The starting design was a 93-residue minibinder, set against a mostly helical patch of a DUF2732 domain-containing protein from an unclassified Pseudomonas.

Target sequence: MNQARRKVLAIAKANRQYIDRTEEHARAYAEALYDVAAITETERLTLLDDAREGSEARVREFKVAEQS

Starting binder sequence: MSEKDKVFEKLEKAYKKKDKKKIEKIAKEQMKKIMKSPEYRKEMREERDKWLKNRPEKGTPVSSVVVRLLSVYDDPDDFMDDIEEFIELAIKQ

Predicted starting complex, target first:
């Protein structure tokens, strides 16, 4: 669980060219944990939603910077 | 027997013996192959997509999970860091 959360949190720090890749890693790791029964379905869905949300927020940060 | 089926079999045998180092060695070899062959990466990506769409109700073999993770990574060091943590979690269950 802690490793999965760290991968989600890493999205918020990703450089622009790595945002999608970093989200994909976080999502793939959560799916792997679910597949071996290390996390529940609810935990999986929460991690996937948080990864998507973090990715979108990071993209918005770069869009704001570009508009300046 | 396809090359992918041989890899799955080797990984599953190593997992049943709880041989973490053997699992890591096989995963590292497969990551090198992914990096050298866009075609192999595409095949492994398609295998992952099929698995996610047709996910079984019971737990998935560790061999299948390792193979599915390979296609997602571009950096072998990142992959090996993640797989090392993952293997520890899977063995302790």
């Amino acid at each position: 669980m802690n490793q999965a959360r760290r991968k989600v949190l890493a999205i918020a720090k990703a450089n622009r060219q790595y945002i999608d890749r970093t989200e994909e890693h976080a999502r793939a790791y959560a799916e792997a944990l679910y597949d071996v029964a290390a996390i529940t379905e609810t935990e999986r869905l929460t991690l996937l939603d948080d990864a998507r949300e973090g990715s979108e927020a990071r993209v918005r940060e770069f869009k704001v910077a570009e508009q300046s | 027997m396809s090359e992918k089926d041989k890899v799955f079999e080797k990984l599953e045998k190593a997992y049943k013996k709880k041989d973490k180092k053997k699992i890591e060695k096989i995963a590292k070899e497969q990551m090198k192959k992914i990096m050298k062959s866009p075609e192999y990466r595409k095949e492994m990506r398609e295998e992952r997509d099929k698995w996610l769409k047709n996910r079984p109700e019971k737990g998935t073999p560790v061999s299948s999970v390792v193979v599915r993770l390979l296609s997602v990574y571009d950096d072998p060091d990142d992959f090996m860091d993640d797989i090392e943590e993952f293997i520890e979690l899977a063995i302790k269950q």

All structures here were modeled, and every statement about binding is a prediction drawn from them, not a measurement.

The binder met the target with its third, fourth and fifth helices and adjoining loops. In the middle, its Val65, Leu69, Val72 and Phe86 covered a largely nonpolar strip that included target Ala28, Ala32, Leu33 and Val36. Salt bridges surrounded this strip. Binder Arg45 paired with target Glu24, Arg55 with Glu31 and Asp35, and Arg68 with Asp35, while binder Asp74 and Asp82 paired with target Arg21 and Lys7, respectively.

The first variant, V65I+L69I+V72E, came out behind the starting design in the prediction. The original side chains had covered target Ala28 and Ala32, with binder Val72 also lying against target Glu24 and His25. The variant could not be placed reliably. A carboxylate near target Glu24 may have been unfavorable, but the three changes could not be separated.

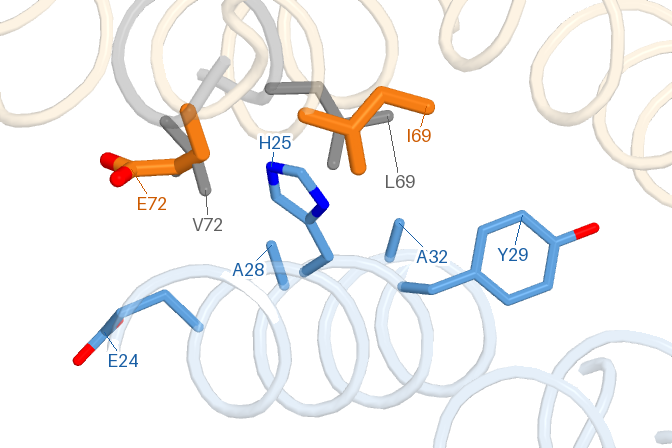
V72E and L69I near target Glu24, His25, Ala28 and Ala32, with old side chains in gray, new ones in orange and target residues in blue. The close-ups each come from a single predicted structure, whose polar contacts are dashed; the text counts only contacts that most of the models share.

W51Y+F86L gave a predicted gain and became the working design. Binder Phe86 had contacted target Ala32, Leu33 and Val36; leucine kept Ala32 and Leu33 and reached Tyr29, to which binder Glu85 now formed a hydrogen bond. Binder Trp51 had only grazed target Asp35, and tyrosine made no lasting contact. Leucine may have fitted this nonpolar patch better, though neither change was tested alone.

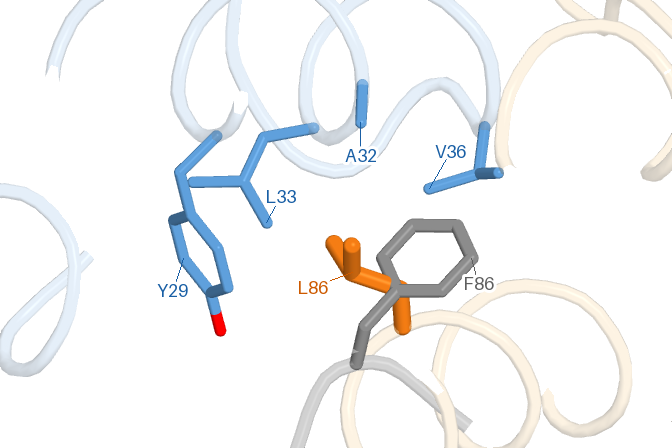
F86L beside target Tyr29, Ala32, Leu33 and Val36.

R55Q+D82R+E85R brought a large predicted loss. Binder Arg55 had bridged to target Glu31 and Asp35, Asp82 to target Lys7, and Glu85 had hydrogen-bonded to target Tyr29. No trustworthy pose emerged. Removing one charge and reversing two probably spoiled the electrostatic match.

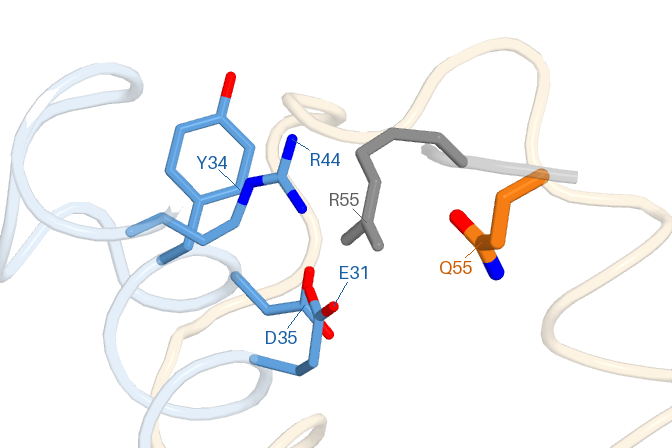
R55Q near target Glu31, Tyr34, Asp35 and Arg44, with the variant laid onto the earlier design's pose.

L69H+E85R+A90E was expected to reduce affinity. Histidine at binder position 69 traded leucine's contact with target Ala28 for one with Ala32 and a hydrogen bond to Asp35. Binder Arg85 lost the hydrogen bond to target Tyr29, and Glu90 lay against target Val36 as alanine had. Polar groups on nonpolar surface are costly to shield from water, which may have contributed.

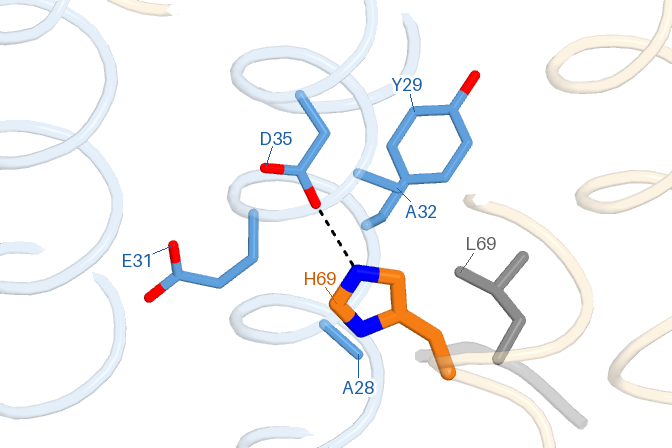
L69H among target Ala28, Tyr29, Glu31, Ala32 and Asp35.

With R68N+L69I+L89A, predicted binding was reduced. Binder Arg68 had lain along target Glu31 and formed a salt bridge with Asp35, whereas the shorter asparagine held neither. Binder Ile69 still touched target Ala28, and position 89 remained marginal. Lost reach at position 68 was a plausible cause, though not an isolated one.

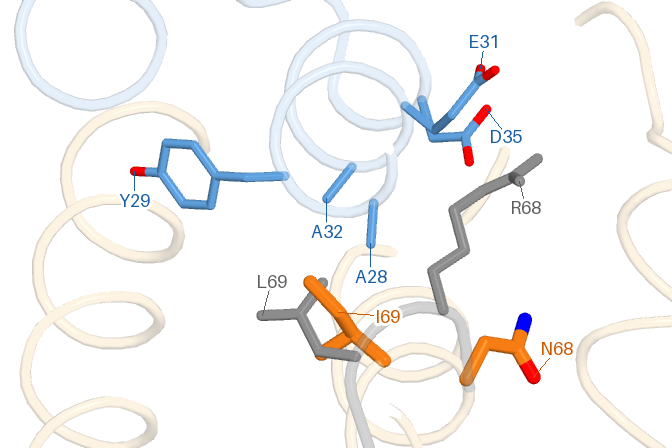
R68N and L69I near target Ala28, Glu31, Ala32 and Asp35.

V72P was predicted to be tolerated, but was not kept. Proline preserved the binder's backbone hydrogen bond to target His25, while its side-chain contact shifted from His25 to Glu24. At the end of the helix, its compact ring apparently stood in for valine.

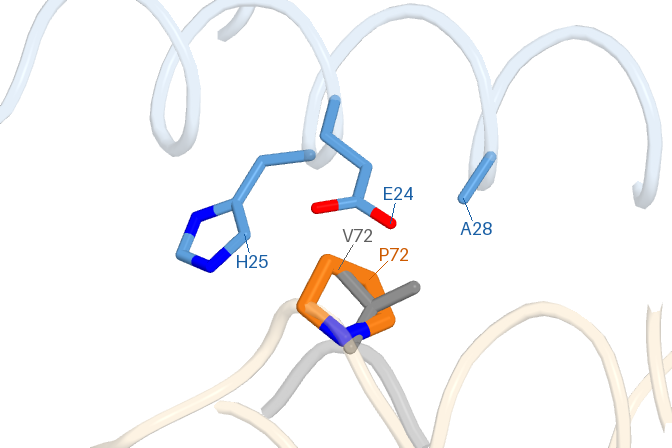
V72P beside target Glu24, His25 and Ala28.

L86S produced a large predicted loss. Binder Leu86 had nestled against target Tyr29, Ala32 and Leu33, and with serine the model found no dependable arrangement of the complex. Since both phenylalanine and leucine had supported an interface, the site seemed to need hydrophobic bulk that serine lacks.

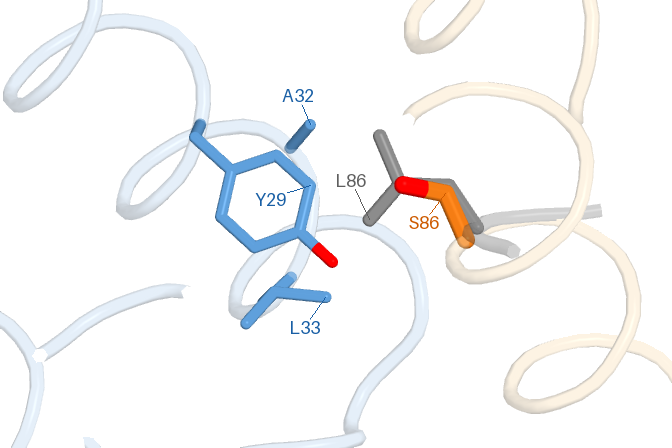
L86S facing target Tyr29, Ala32 and Leu33.

R45K left predicted binding essentially unchanged and was set aside. Binder Arg45 had formed a salt bridge with target Glu24, which lysine only brushed, and binder Gln93 lost its hydrogen bond to the backbone of target Val36. Neither interaction appeared essential.

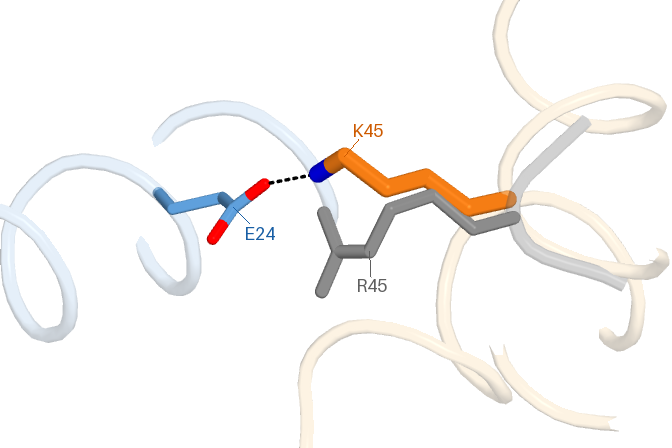
R45K next to target Glu24.

K58S made no real difference to the prediction and was not adopted. Neither lysine nor serine at this binder loop position held a contact with the target, so there was little to lose.

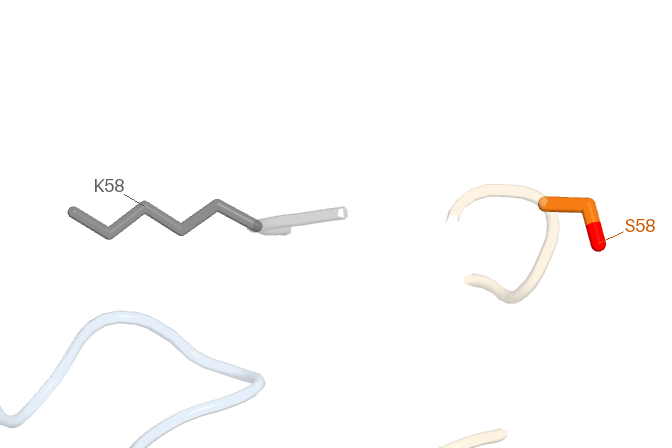
K58S, with the old binder laid onto the new pose and no target residue close enough to draw.

K58Q was likewise predicted to be tolerated, and the working design retained lysine. Glutamine also stayed clear of the target, suggesting that neither charge nor length mattered much here.

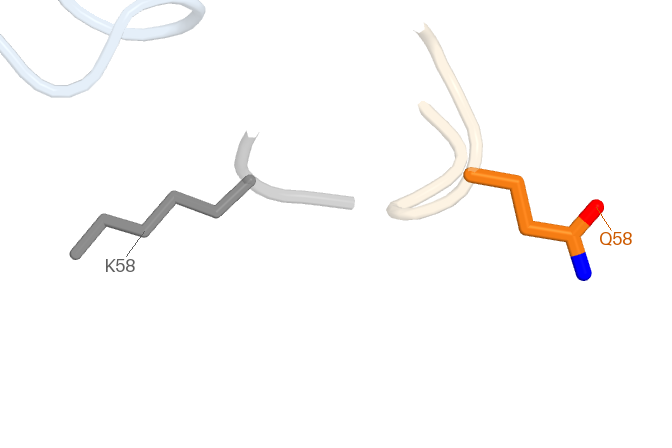
K58Q, with the old binder laid onto the new pose and no target residue within drawing range.

Q93N was neutral in the prediction and was not carried forward. At the binder's C-terminus, asparagine kept glutamine's hydrogen bond to the backbone of target Val36 but gave up the close packing against that residue. The shorter amide seemed sufficient.

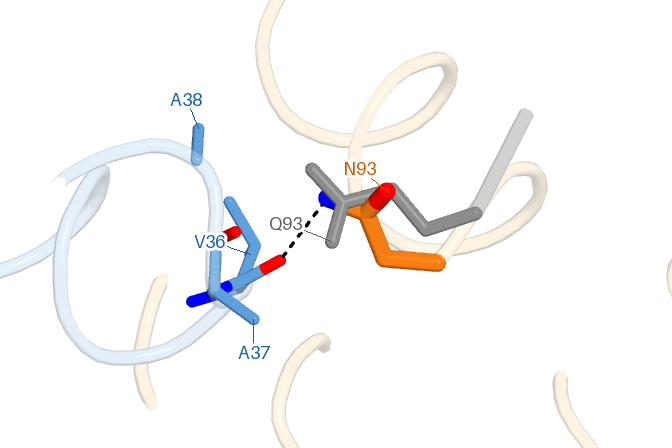
Q93N near target Val36, Ala37 and Ala38.

M35Q was predicted to be advantageous and joined the working design. Neither methionine nor glutamine at this position in the binder's second helix engaged the target. Elsewhere, binder Arg68 stopped packing against target Asp35, though their salt bridge remained. The contacts did not explain the gain.

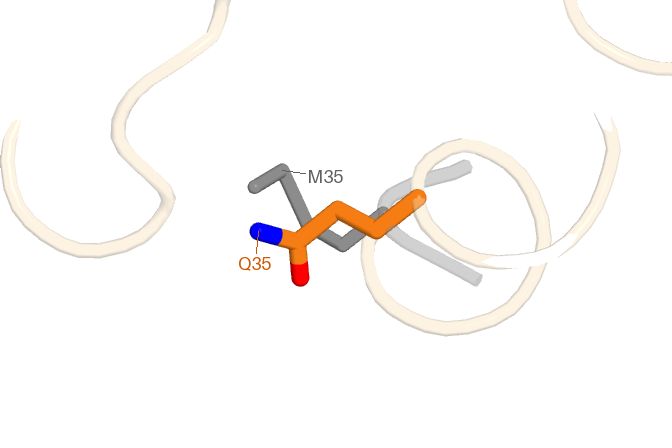
M35Q in the binder, with no target residue close enough to draw.

V72G came out far behind in the prediction. Glycine kept the backbone hydrogen bond to target His25 but lost valine's side-chain contacts with Glu24 and His25. Binder Arg45 and Ser64 also let go of target Glu24 and Asp35, respectively. Given that proline was tolerated, this position probably needed some nonpolar bulk or backbone restraint, and glycine offers neither.

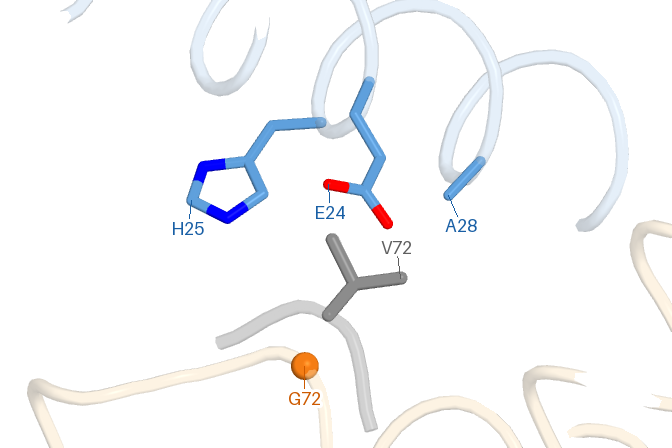
V72G beside target Glu24, His25 and Ala28.

R45K+D82W+Q93F was predicted to be severely damaging. The original residues had formed salt bridges with target Glu24 and Lys7 and a hydrogen bond to the Val36 backbone; the variant had no credible pose. R45K alone had been neutral, so suspicion fell on the two aromatics, especially the tryptophan that removed the partner of target Lys7.

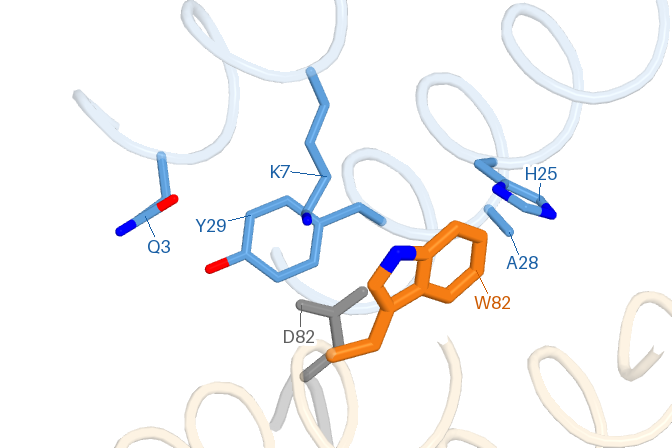
D82W among target Gln3, Lys7, His25, Ala28 and Tyr29.

L69F was expected to reduce affinity sharply. Binder Leu69 had rested on target Ala28, and phenylalanine touched Tyr29 and Ala32 as well. However, binder Arg55 lost its salt bridge to target Glu31 and its contact with Tyr34. The larger ring may have wedged the surfaces out of register, a reminder that wider contact at one position can cost contacts elsewhere.

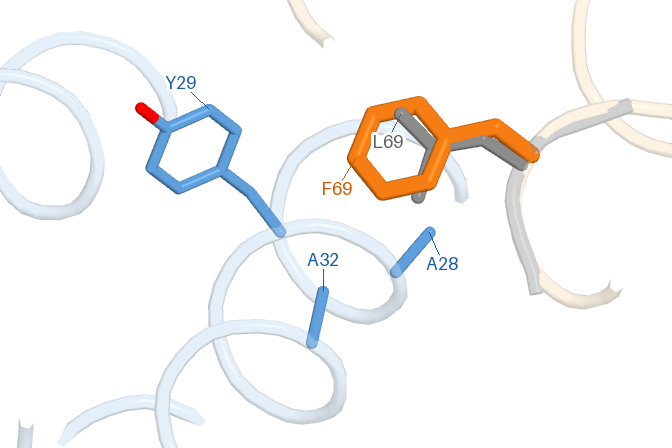
L69F against target Ala28, Tyr29 and Ala32.

For E85D, the result was a predicted loss. Binder Glu85 had hydrogen-bonded to target Tyr29, but aspartate made no lasting contact, and a new touch between binder Leu89 and target Val36 did not compensate. The charge was the same, so the missing methylene probably left the carboxylate short of the tyrosine hydroxyl.

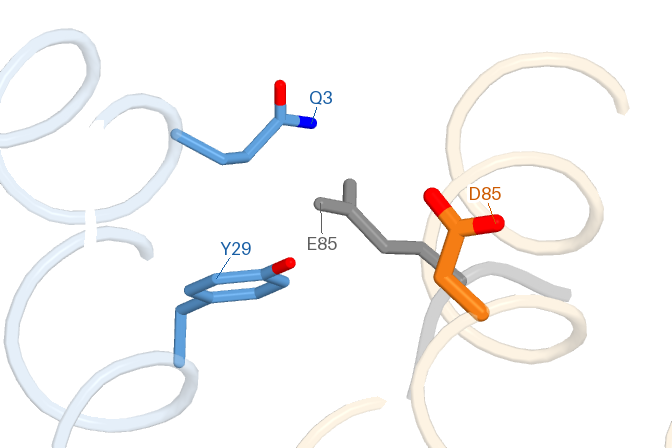
E85D near target Gln3 and Tyr29.

V67L+R68H+Y73I came out ahead in the prediction, and all three changes entered the working design. Binder His68 preserved arginine's contacts with target Glu31 and Ala32 and replaced the Asp35 salt bridge with a hydrogen bond. Binder Ile73 lay against target His25 as tyrosine had, and position 67 stayed out of the interface. Binder Tyr51 gained a hydrogen bond to target Asp35 and Leu52 a contact with Glu31, while Val72 lost its hold on target His25. No single change could be credited, but position 68 evidently did not require arginine.

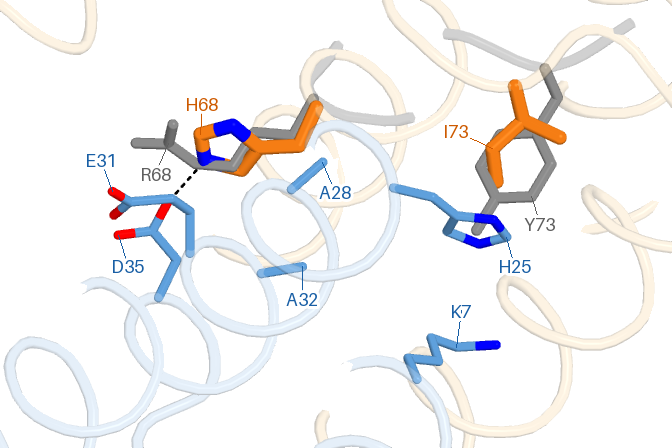
R68H and Y73I near target His25, Glu31, Ala32 and Asp35.

D82R led to a large predicted loss. Binder Asp82 had formed a salt bridge with target Lys7 and a hydrogen bond with His25. Arginine still touched target Tyr29 but lost both polar interactions and placed positive charge beside Lys7. This isolated change supported a need for acid here, consistent with the earlier variants that replaced Asp82.

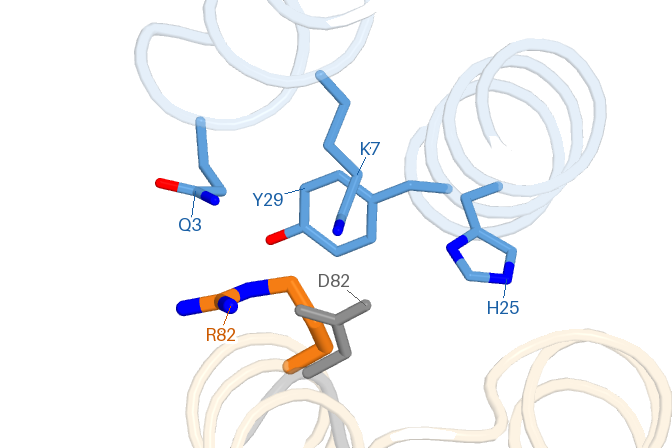
D82R among target Gln3, Lys7, His25 and Tyr29.

P61S improved predicted binding and was kept. Proline in this binder loop had leaned on target Val36. Serine instead made a backbone-to-backbone hydrogen bond with target Asp35, while binder Thr60 took up contact with Val36. Proline has no backbone NH, so replacing it probably freed a donor or let the loop settle closer.

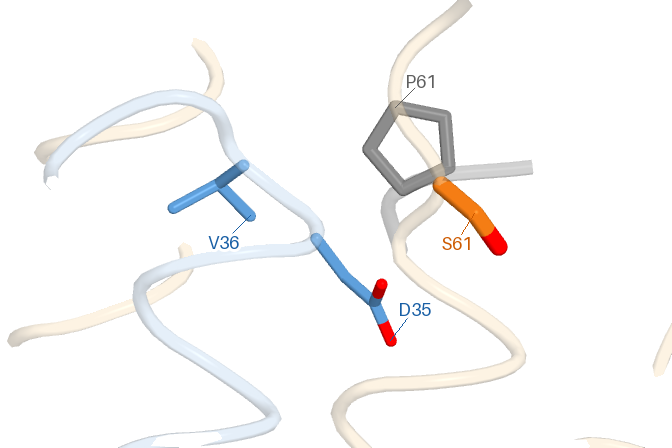
P61S beside target Asp35 and Val36.

That variant was the best overall. It carried M35Q+W51Y+P61S+V67L+R68H+Y73I+F86L, had a confidently modeled interface, and came out far ahead of the starting design in the prediction.

Final binder sequence: MSEKDKVFEKLEKAYKKKDKKKIEKIAKEQMKKIQKSPEYRKEMREERDKYLKNRPEKGTSVSSVVLHLLSVIDDPDDFMDDIEELIELAIKQ

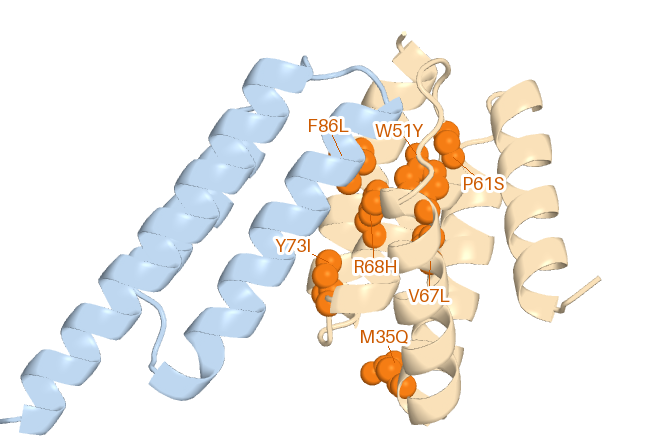
The whole final complex, with the target in pale blue, the binder in pale orange and side chains that differ from the start as orange spheres.

For this target, the predictions favored a closely fitted nonpolar center. Leucine suited binder position 86, against target Tyr29, Ala32 and Leu33, and position 69, over target Ala28. Binder Val65 covered target Ala32, and position 72 accepted a compact valine or proline near target Glu24.

Around that center, the predictions favored polar groups with matching charge and reach: aspartate at binder position 82 for target Lys7 and His25, and glutamate at 85 for target Tyr29. Target Asp35 was a hub, met by binder Tyr51, Arg55, Ser64, His68 and the backbone of Ser61, with Arg55 also bridging to target Glu31. Binder positions 45, 58 and 93 tolerated modest polar substitutions, and glutamine was favored at binder position 35, away from the interface.

The clearest things to avoid, by these predictions, were a small polar residue at binder position 86, glycine at 72, phenylalanine at 69, a shortened acid at 85 and positive charge at 82.